# Designing a nanobody against a DUF6455 domain protein

The target, a DUF6455 domain-containing protein from Rhodobacterales (possibly one domain of it): MTIREALGSFYAVREARLGQMGDMLDITGAMTALERGLCGDSELQSAVIRCLNCRNDEACKAWLAKAEHGAPPPSFCPNAQLFDGLRPR

The starting nanobody: QVQLQESGGGLVEAGGSLRLSCLGSGLTLGNYYMGWFRQAPGKEREFVASINRYGSRTNYADSVKGRFTISRDNAKNTVYLQMSSLKPEDTAVYYCAGFLPGRGYVWGQGTQVTVSS

The site is mostly helical. The target offers acidic side chains (Glu15, Asp23, Asp26, Glu35) alongside hydrophobic ones (Leu18, Leu25, Met31, Leu34, Leu44, Val48), with His69 in a loop.

All structures and binding effects here are computed predictions, not experimental measurements. Numbering is sequential along each chain and follows no antibody scheme. Each candidate makes changes to the incumbent, the best nanobody so far.

## 1. Ser50Asp + Arg57Lys + Leu100Tyr

In CDR2, Ser50 hydrogen-bonds to target Glu35, while Arg57 forms a salt bridge with target Asp26 and a hydrogen bond with His69. CDR3's Leu100 lies against target Glu15 and Leu18. What happens when all three change?

Result: The candidate is predicted to bind far more weakly, and no reliable pose emerges. Asp50 may repel the target's Glu35, but its effect cannot be separated from the others.

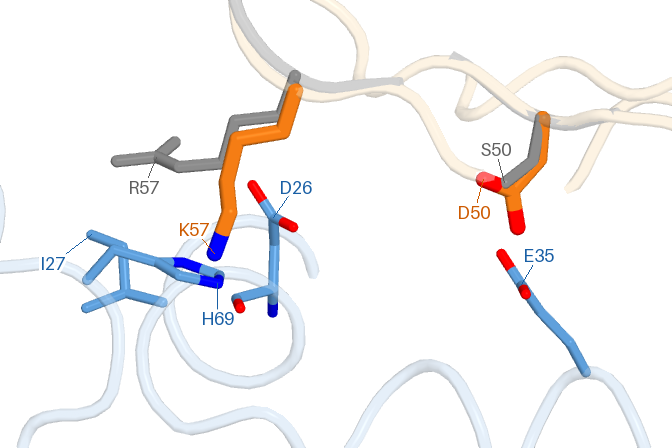
Arg57Lys and Ser50Asp are overlaid on the incumbent's pose, with old side chains gray, new ones orange, and target Asp26, Glu35 and His69 blue. Each close-up shows one of several predicted models, with close polar atoms joined by dashes; the description keeps to bonds found in a majority of the models.

## 2. Gly102Ile + Tyr105Trp

In CDR3, Gly102 only grazes target Arg14, Leu18 and Val48, and Tyr105 hydrogen-bonds to the backbone of target Leu34. How do larger side chains fare?

Result: The pair is predicted to boost binding and is carried forward. Ile102 rests against target Arg14 and Leu18, while Trp105 keeps the backbone bond and adds contact with target Glu35. The target's Glu15 loses its salt bridge to binder Arg103 but gains a hydrogen bond from binder Asn31. Extra buried surface probably helps, though neither change is tested alone.

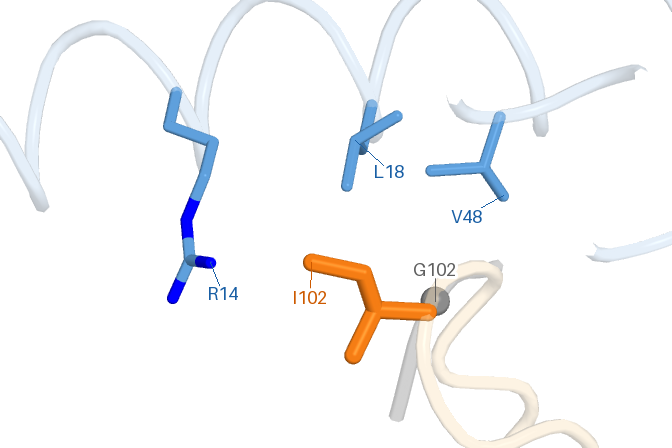
Gly102Ile is shown with target Arg14, Leu18 and Val48.

## 3. Asn31His + Tyr33Pro

In CDR1, Asn31 hydrogen-bonds to target Glu15. Tyr33 covers target Asp26 and Met31 and hydrogen-bonds to Glu35. What do histidine and proline do here?

Result: Together they are predicted to be very damaging, and the pose is uncertain. Proline removes the ring and hydroxyl and may distort the loop, although His31 could also contribute.

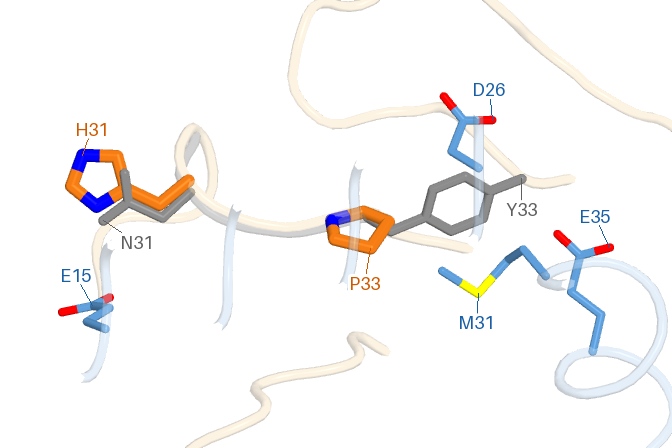
Tyr33Pro and Asn31His are overlaid on the incumbent's pose beside target Glu15, Asp26, Met31 and Glu35.

## 4. Tyr54Arg

CDR2's Tyr54 leans on target Asp23 and hydrogen-bonds to it. How does a positive charge compare?

Result: Arginine comes out far behind in the prediction. It finds no lasting target contact, and the binder's framework Phe37 loses touch with target Glu35. A rigid ring probably positions a hydrogen-bond donor better than this flexible chain, despite the complementary charge.

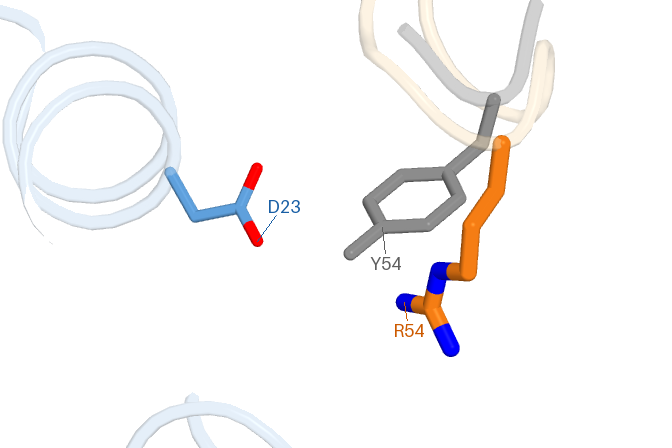
Tyr54Arg is shown beside target Asp23.

## 5. Asn52Asp + Tyr54Lys

CDR2's Asn52 and Tyr54 hydrogen-bond to target Asp26 and Asp23, respectively. What follows from making both charged?

Result: This is expected to hurt badly. Asp52 puts a negative charge near the target's Asp26, and Lys54 holds no steady contact. Some packing is gained elsewhere, but binder Asn31 loses its bond to target Glu15. Repulsion and lost hydrogen bonds are the likely costs.

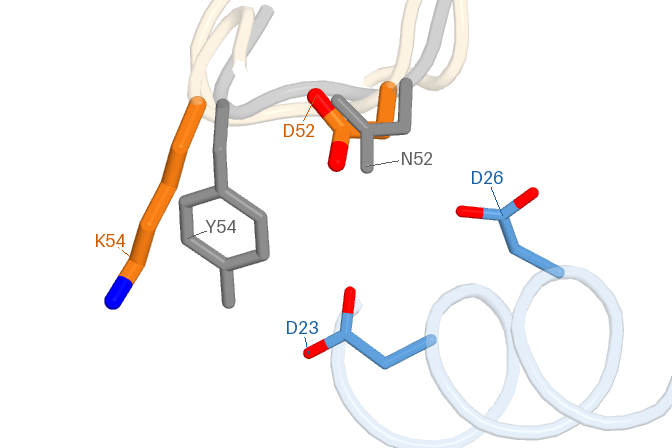
Asn52Asp and Tyr54Lys appear with target Asp23 and Asp26.

## 6. Ser50Arg

The small Ser50 of CDR2 hydrogen-bonds to target Glu35. What does a long, basic replacement do?

Result: It is predicted to diminish binding. Arg50 forms salt bridges with target Asp26 and Glu35, hydrogen-bonds to Thr32 and touches Met31. However, binder Tyr33 and Asn52 lose their hydrogen bonds to those acids, so arginine may be displacing well-placed neighbours.

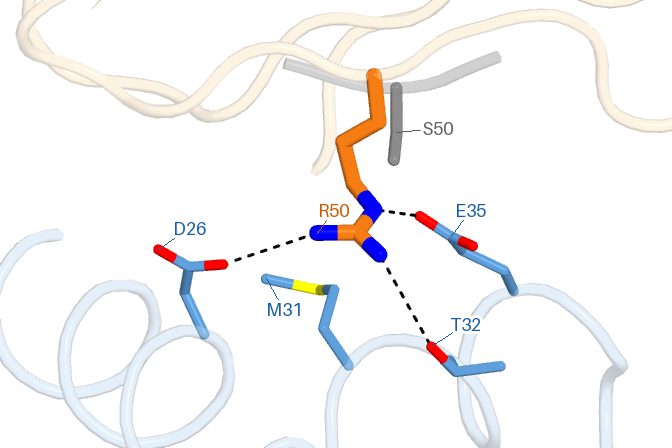
Ser50Arg is shown among target Asp26, Met31, Thr32 and Glu35.

## 7. Arg53Asn

CDR2's Arg53 lies over target Gly19 and forms a salt bridge with Asp23. How does a shorter, neutral residue fare?

Result: Predicted binding is much weaker, with no dependable pose. Asparagine lacks both the charge and the reach, which suggests that the salt bridge is an anchor.

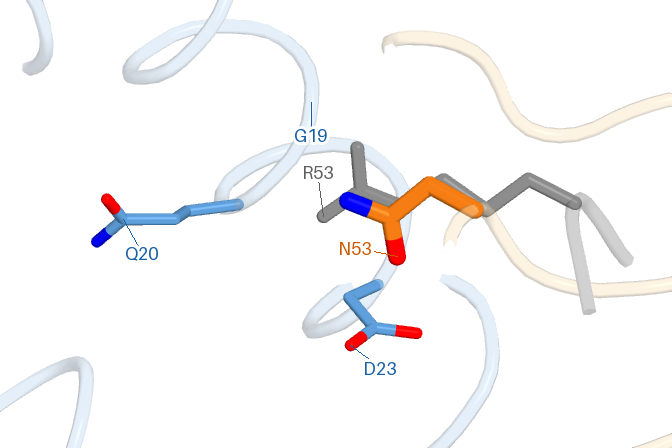
Arg53Asn appears with target Gly19, Gln20 and Asp23.

## 8. Tyr33Leu + Pro101Gly + Ile102Leu

CDR1's Tyr33 contacts target Asp26, Met31 and Glu35. In CDR3, Pro101 meets target Leu18 and Met21, and Ile102 meets target Arg14 and Leu18. What does replacing this trio do?

Result: The candidate falls far behind in the prediction and cannot be placed reliably. Losing the tyrosine and loosening CDR3 with glycine are both plausible causes.

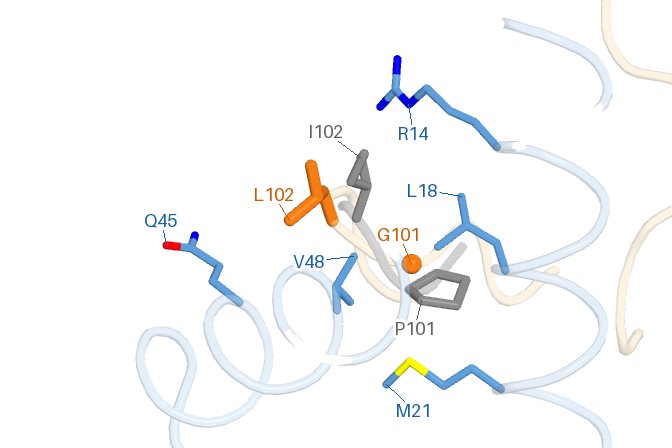
Ile102Leu and Pro101Gly are shown near target Arg14, Leu18, Met21 and Val48.

## 9. Asn31Tyr + Ile102Leu

CDR1's Asn31 hydrogen-bonds to target Glu15, and CDR3's Ile102 sits against target Arg14 and Leu18. What if one becomes aromatic and the other branches differently?

Result: The combination is predicted to diminish binding sharply. Tyr31 has no stable partner, while Leu102 keeps target Leu18 and trades Arg14 for Val48. Either the lost hydrogen bond or the altered packing could be responsible.

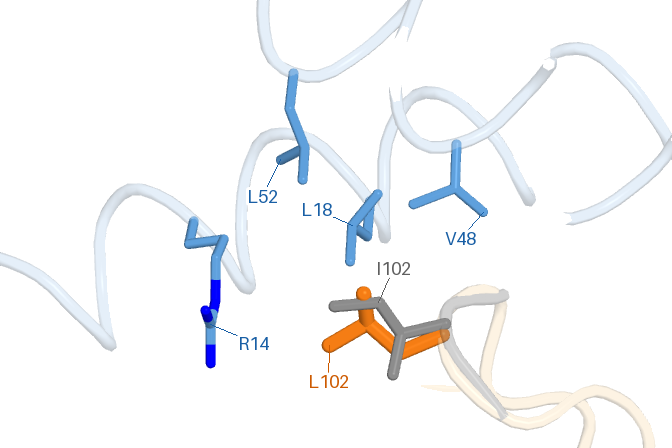
Ile102Leu appears with target Arg14, Leu18, Val48 and Leu52.

## 10. Tyr33Met

CDR1's Tyr33 covers target Asp26 and Met31 while hydrogen-bonding to Glu35. How does a flexible hydrophobic chain compare?

Result: Methionine is predicted to be highly damaging, leaving the pose unresolved. This lone change suggests that hydrophobicity is not enough, and that the ring, the hydroxyl or both matter.

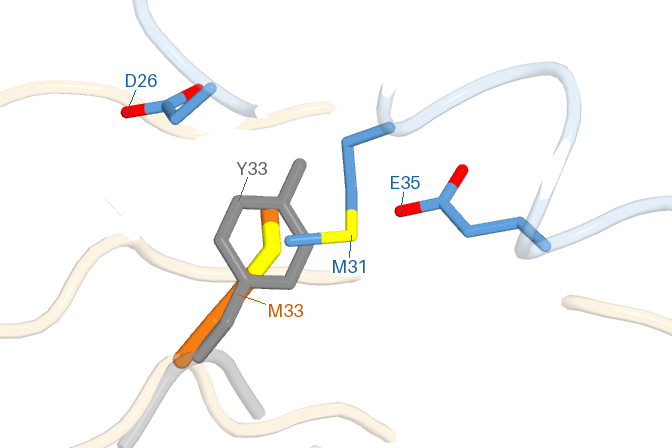
Tyr33Met is shown with target Asp26, Met31 and Glu35.

## 11. Tyr33Phe + Arg57Ser + Phe99Tyr

Binder Tyr33 hydrogen-bonds to target Glu35, and binder Arg57 engages target Asp26 and His69. CDR3's Phe99 nestles among target Leu25, Met31, Leu34 and Leu44. What is the combined effect of these changes?

Result: They are expected to hurt greatly, and no trustworthy pose forms. Possible reasons include the missing hydroxyl at 33, the missing charge at 57 and a new hydroxyl facing a hydrophobic patch.

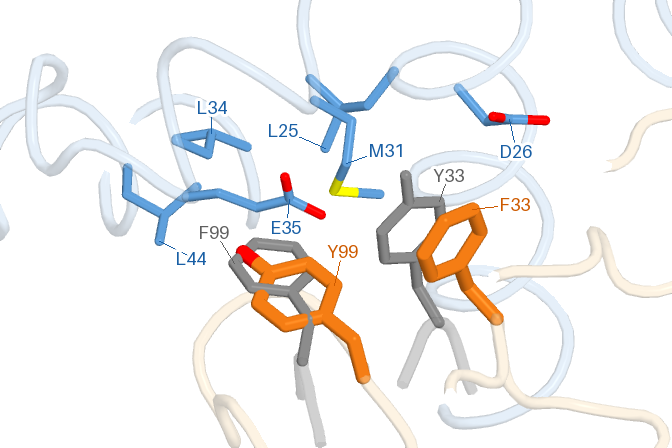
Phe99Tyr and Tyr33Phe appear with target Leu25, Asp26, Met31, Leu34, Glu35 and Leu44.

## 12. Pro101Phe

CDR3's Pro101 touches target Leu18 and Met21. What does an aromatic ring do there?

Result: The candidate is predicted to bind more weakly. Phe101 keeps those contacts and adds target Gly22 and Leu25, but binder Trp105 loses its bond to the target's Leu34 backbone. Accommodating the ring may disturb the rest of the loop.

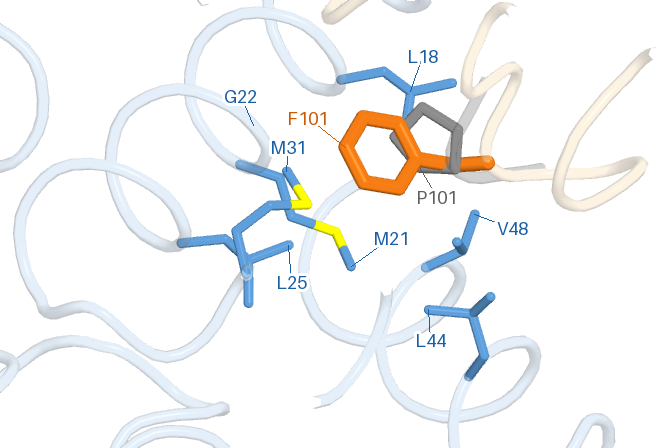
Pro101Phe is shown near target Leu18, Met21, Gly22 and Leu25.

## 13. Tyr33Asn + Pro101Phe + Ile102Phe

Binder Tyr33 contacts target Asp26, Met31 and Glu35, while CDR3's Pro101 and Ile102 share target Leu18. What if aromatic bulk moves from CDR1 to CDR3?

Result: The prediction puts this candidate far behind, without a credible pose. Phe101 is already unfavourable alone, and removing Tyr33 probably adds to the cost. The part played by Phe102 is unknown.

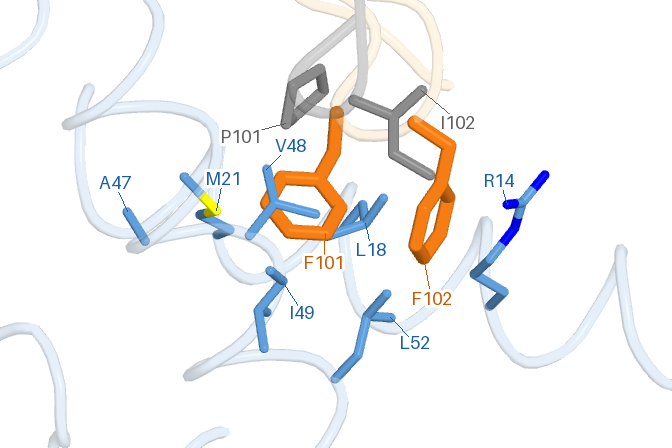
Pro101Phe and Ile102Phe are overlaid on the incumbent's pose near target Arg14, Leu18, Met21 and Val48.

## 14. Phe99Trp + Ile102Gln

In CDR3, Phe99 contacts target Leu25, Met31, Leu34 and Leu44, and Ile102 contacts target Arg14 and Leu18. How do a larger ring and a polar chain fare?

Result: They are predicted to diminish binding. Trp99 loses target Leu44, Gln102 loses target Arg14, and binder Pro101 parts from target Met21. The loop probably fits this largely hydrophobic surface less closely.

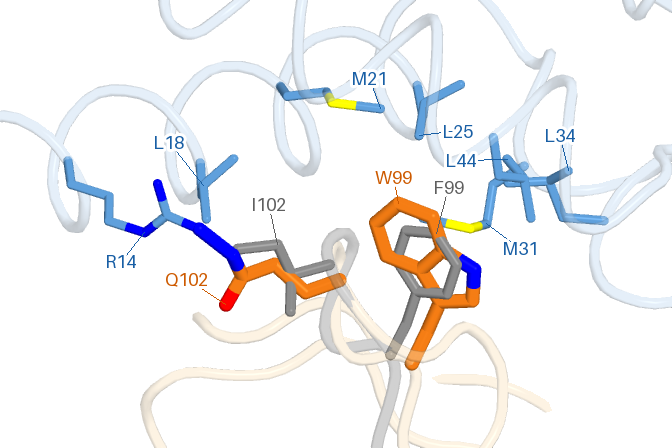
Phe99Trp and Ile102Gln appear with target Arg14, Leu18, Leu25, Met31, Leu34 and Leu44.

## 15. Ser56Asn + Phe99Ile + Arg103Phe

Neither Ser56 in CDR2 nor Arg103 in CDR3 steadily touches the target. Phe99 occupies the target's Leu25, Met31, Leu34 and Leu44 patch. What happens when these three change?

Result: The set is predicted to be advantageous and gives the new incumbent. The pose shifts: Ile99 meets target Met31, Leu34 and Glu35, Phe103 meets target Tyr11 and Arg14, and Asn56 stays free. Binder Tyr32 reaches target Leu18 and binder Asn59 bonds to target Glu35, while binder Asn31 and Tyr33 lose their hydrogen bonds. The new packing may explain the gain, but no single change can be credited.

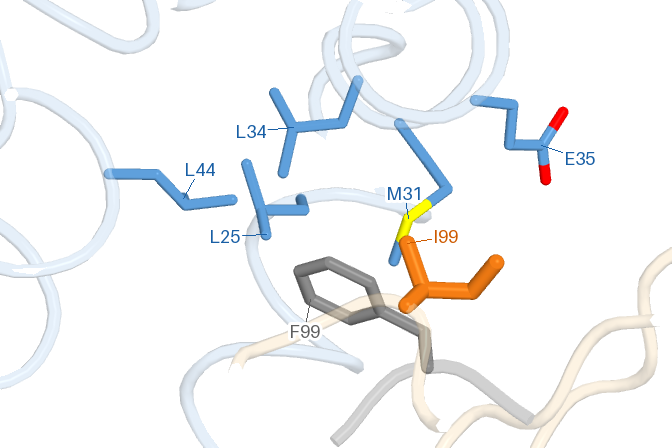
Phe99Ile is shown among target Leu25, Met31, Leu34, Glu35 and Leu44.

## 16. Asn31Gly + Asn52Val + Arg53Leu

CDR1's Asn31 now rests on target Glu15. In CDR2, Asn52 just brushes target Asp26, and Arg53 still covers target Gly19 and pairs with Asp23. What do nonpolar replacements do?

Result: Much weaker binding is predicted, with no settled pose. Losing the Arg53 salt bridge could be enough, as candidate 7 suggests.

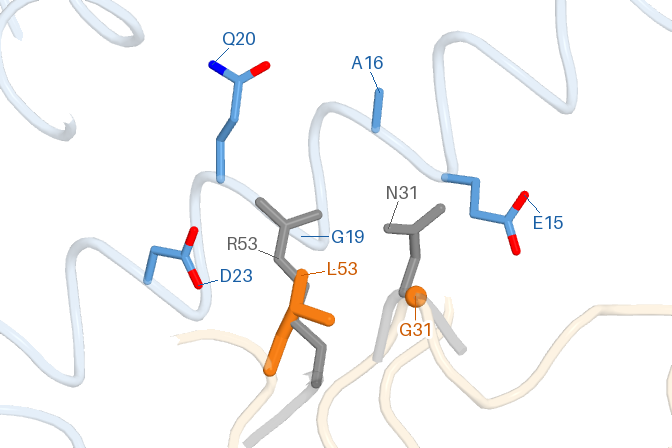
Arg53Leu and Asn31Gly are overlaid on the incumbent's pose near target Glu15, Gly19 and Asp23.

## 17. Asn31Leu

CDR1's Asn31 touches target Glu15 without a hydrogen bond. How does a nonpolar residue of similar size compare?

Result: Leucine comes out behind in the prediction. It still touches target Glu15, although binder Pro101 loses contact with target Gln45. The contacts explain little, but a polar amide may better suit an acidic neighbour.

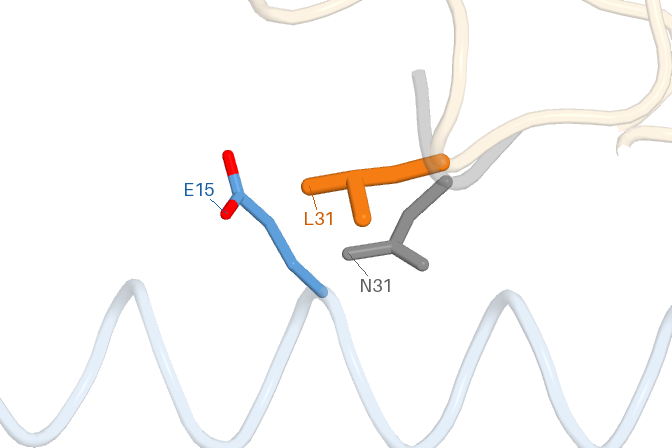
Asn31Leu appears beside target Glu15.

## 18. Pro101Glu

In the incumbent's pose, CDR3's Pro101 lies against target Leu44, Gln45 and Val48. What does a flexible, acidic residue do here?

Result: The candidate is predicted to bind far more tightly and becomes the incumbent. Glu101 itself only skims target Arg14, Leu18 and Val48. The pose shifts again, and target Glu15 gains hydrogen bonds from binder Asn31, Tyr32 and the Thr28 backbone. Binder Asn59 loses its bond to target Glu35, while Tyr54 and Ile99 lose packing against target Asp23 and Met31, respectively. The benefit seems indirect: replacing proline may let CDR3 rearrange so that CDR1 seats better.

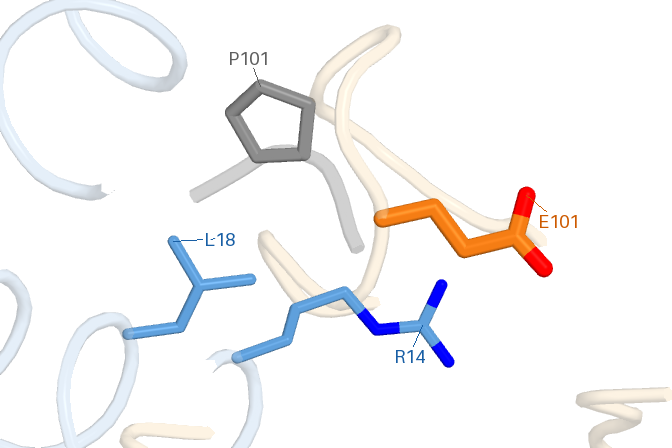
Pro101Glu is shown near target Arg14 and Leu18, with the previous binder overlaid on the new pose.

## What this target wants

Candidate 18 is the best overall, with a confidently modelled interface and far better predicted binding than the start. It carries Ser56Asn + Phe99Ile + Pro101Glu + Gly102Ile + Arg103Phe + Tyr105Trp.

Its sequence: QVQLQESGGGLVEAGGSLRLSCLGSGLTLGNYYMGWFRQAPGKEREFVASINRYGNRTNYADSVKGRFTISRDNAKNTVYLQMSSLKPEDTAVYYCAGILEIFGWVWGQGTQVTVSS

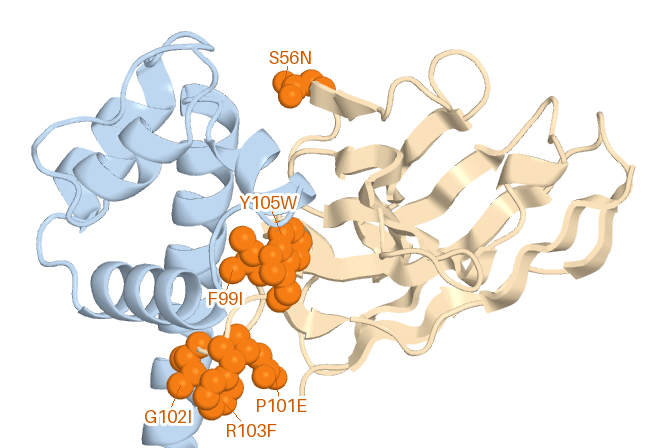
The final complex shows the target in pale blue and the binder in pale orange, with side chains that differ from the start as orange spheres.

The predictions favor well-placed partners for the target's acids. Binder Asn31, Tyr32 and the Thr28 backbone surround target Glu15. Binder Arg53 and Tyr54 hold target Asp23, and binder Arg57 spans target Asp26 and His69. The hydroxyls of binder Tyr33 and Ser50 serve target Glu35, with framework Phe37 and Phe47 packed alongside. Single changes most clearly support keeping Tyr33, Ser50, Arg53 and Tyr54, along with the polar Asn31.

In CDR3, the predictions favor hydrophobic side chains that fit: Ile99 on target Leu44, Phe103 on target Gln45, and Trp105 on target Leu34 and Leu44. Glutamate is preferred at binder position 101, apparently for its effect on the pose.

They argue against removing the binder's Tyr33 or Arg53, against a bulky ring at 101, and, less directly, against acids at 50 or 52. Nor does an acidic surface reward every positive charge: arginine at 50 or 54 is expected to hurt, probably because it costs hydrogen bonds already in place.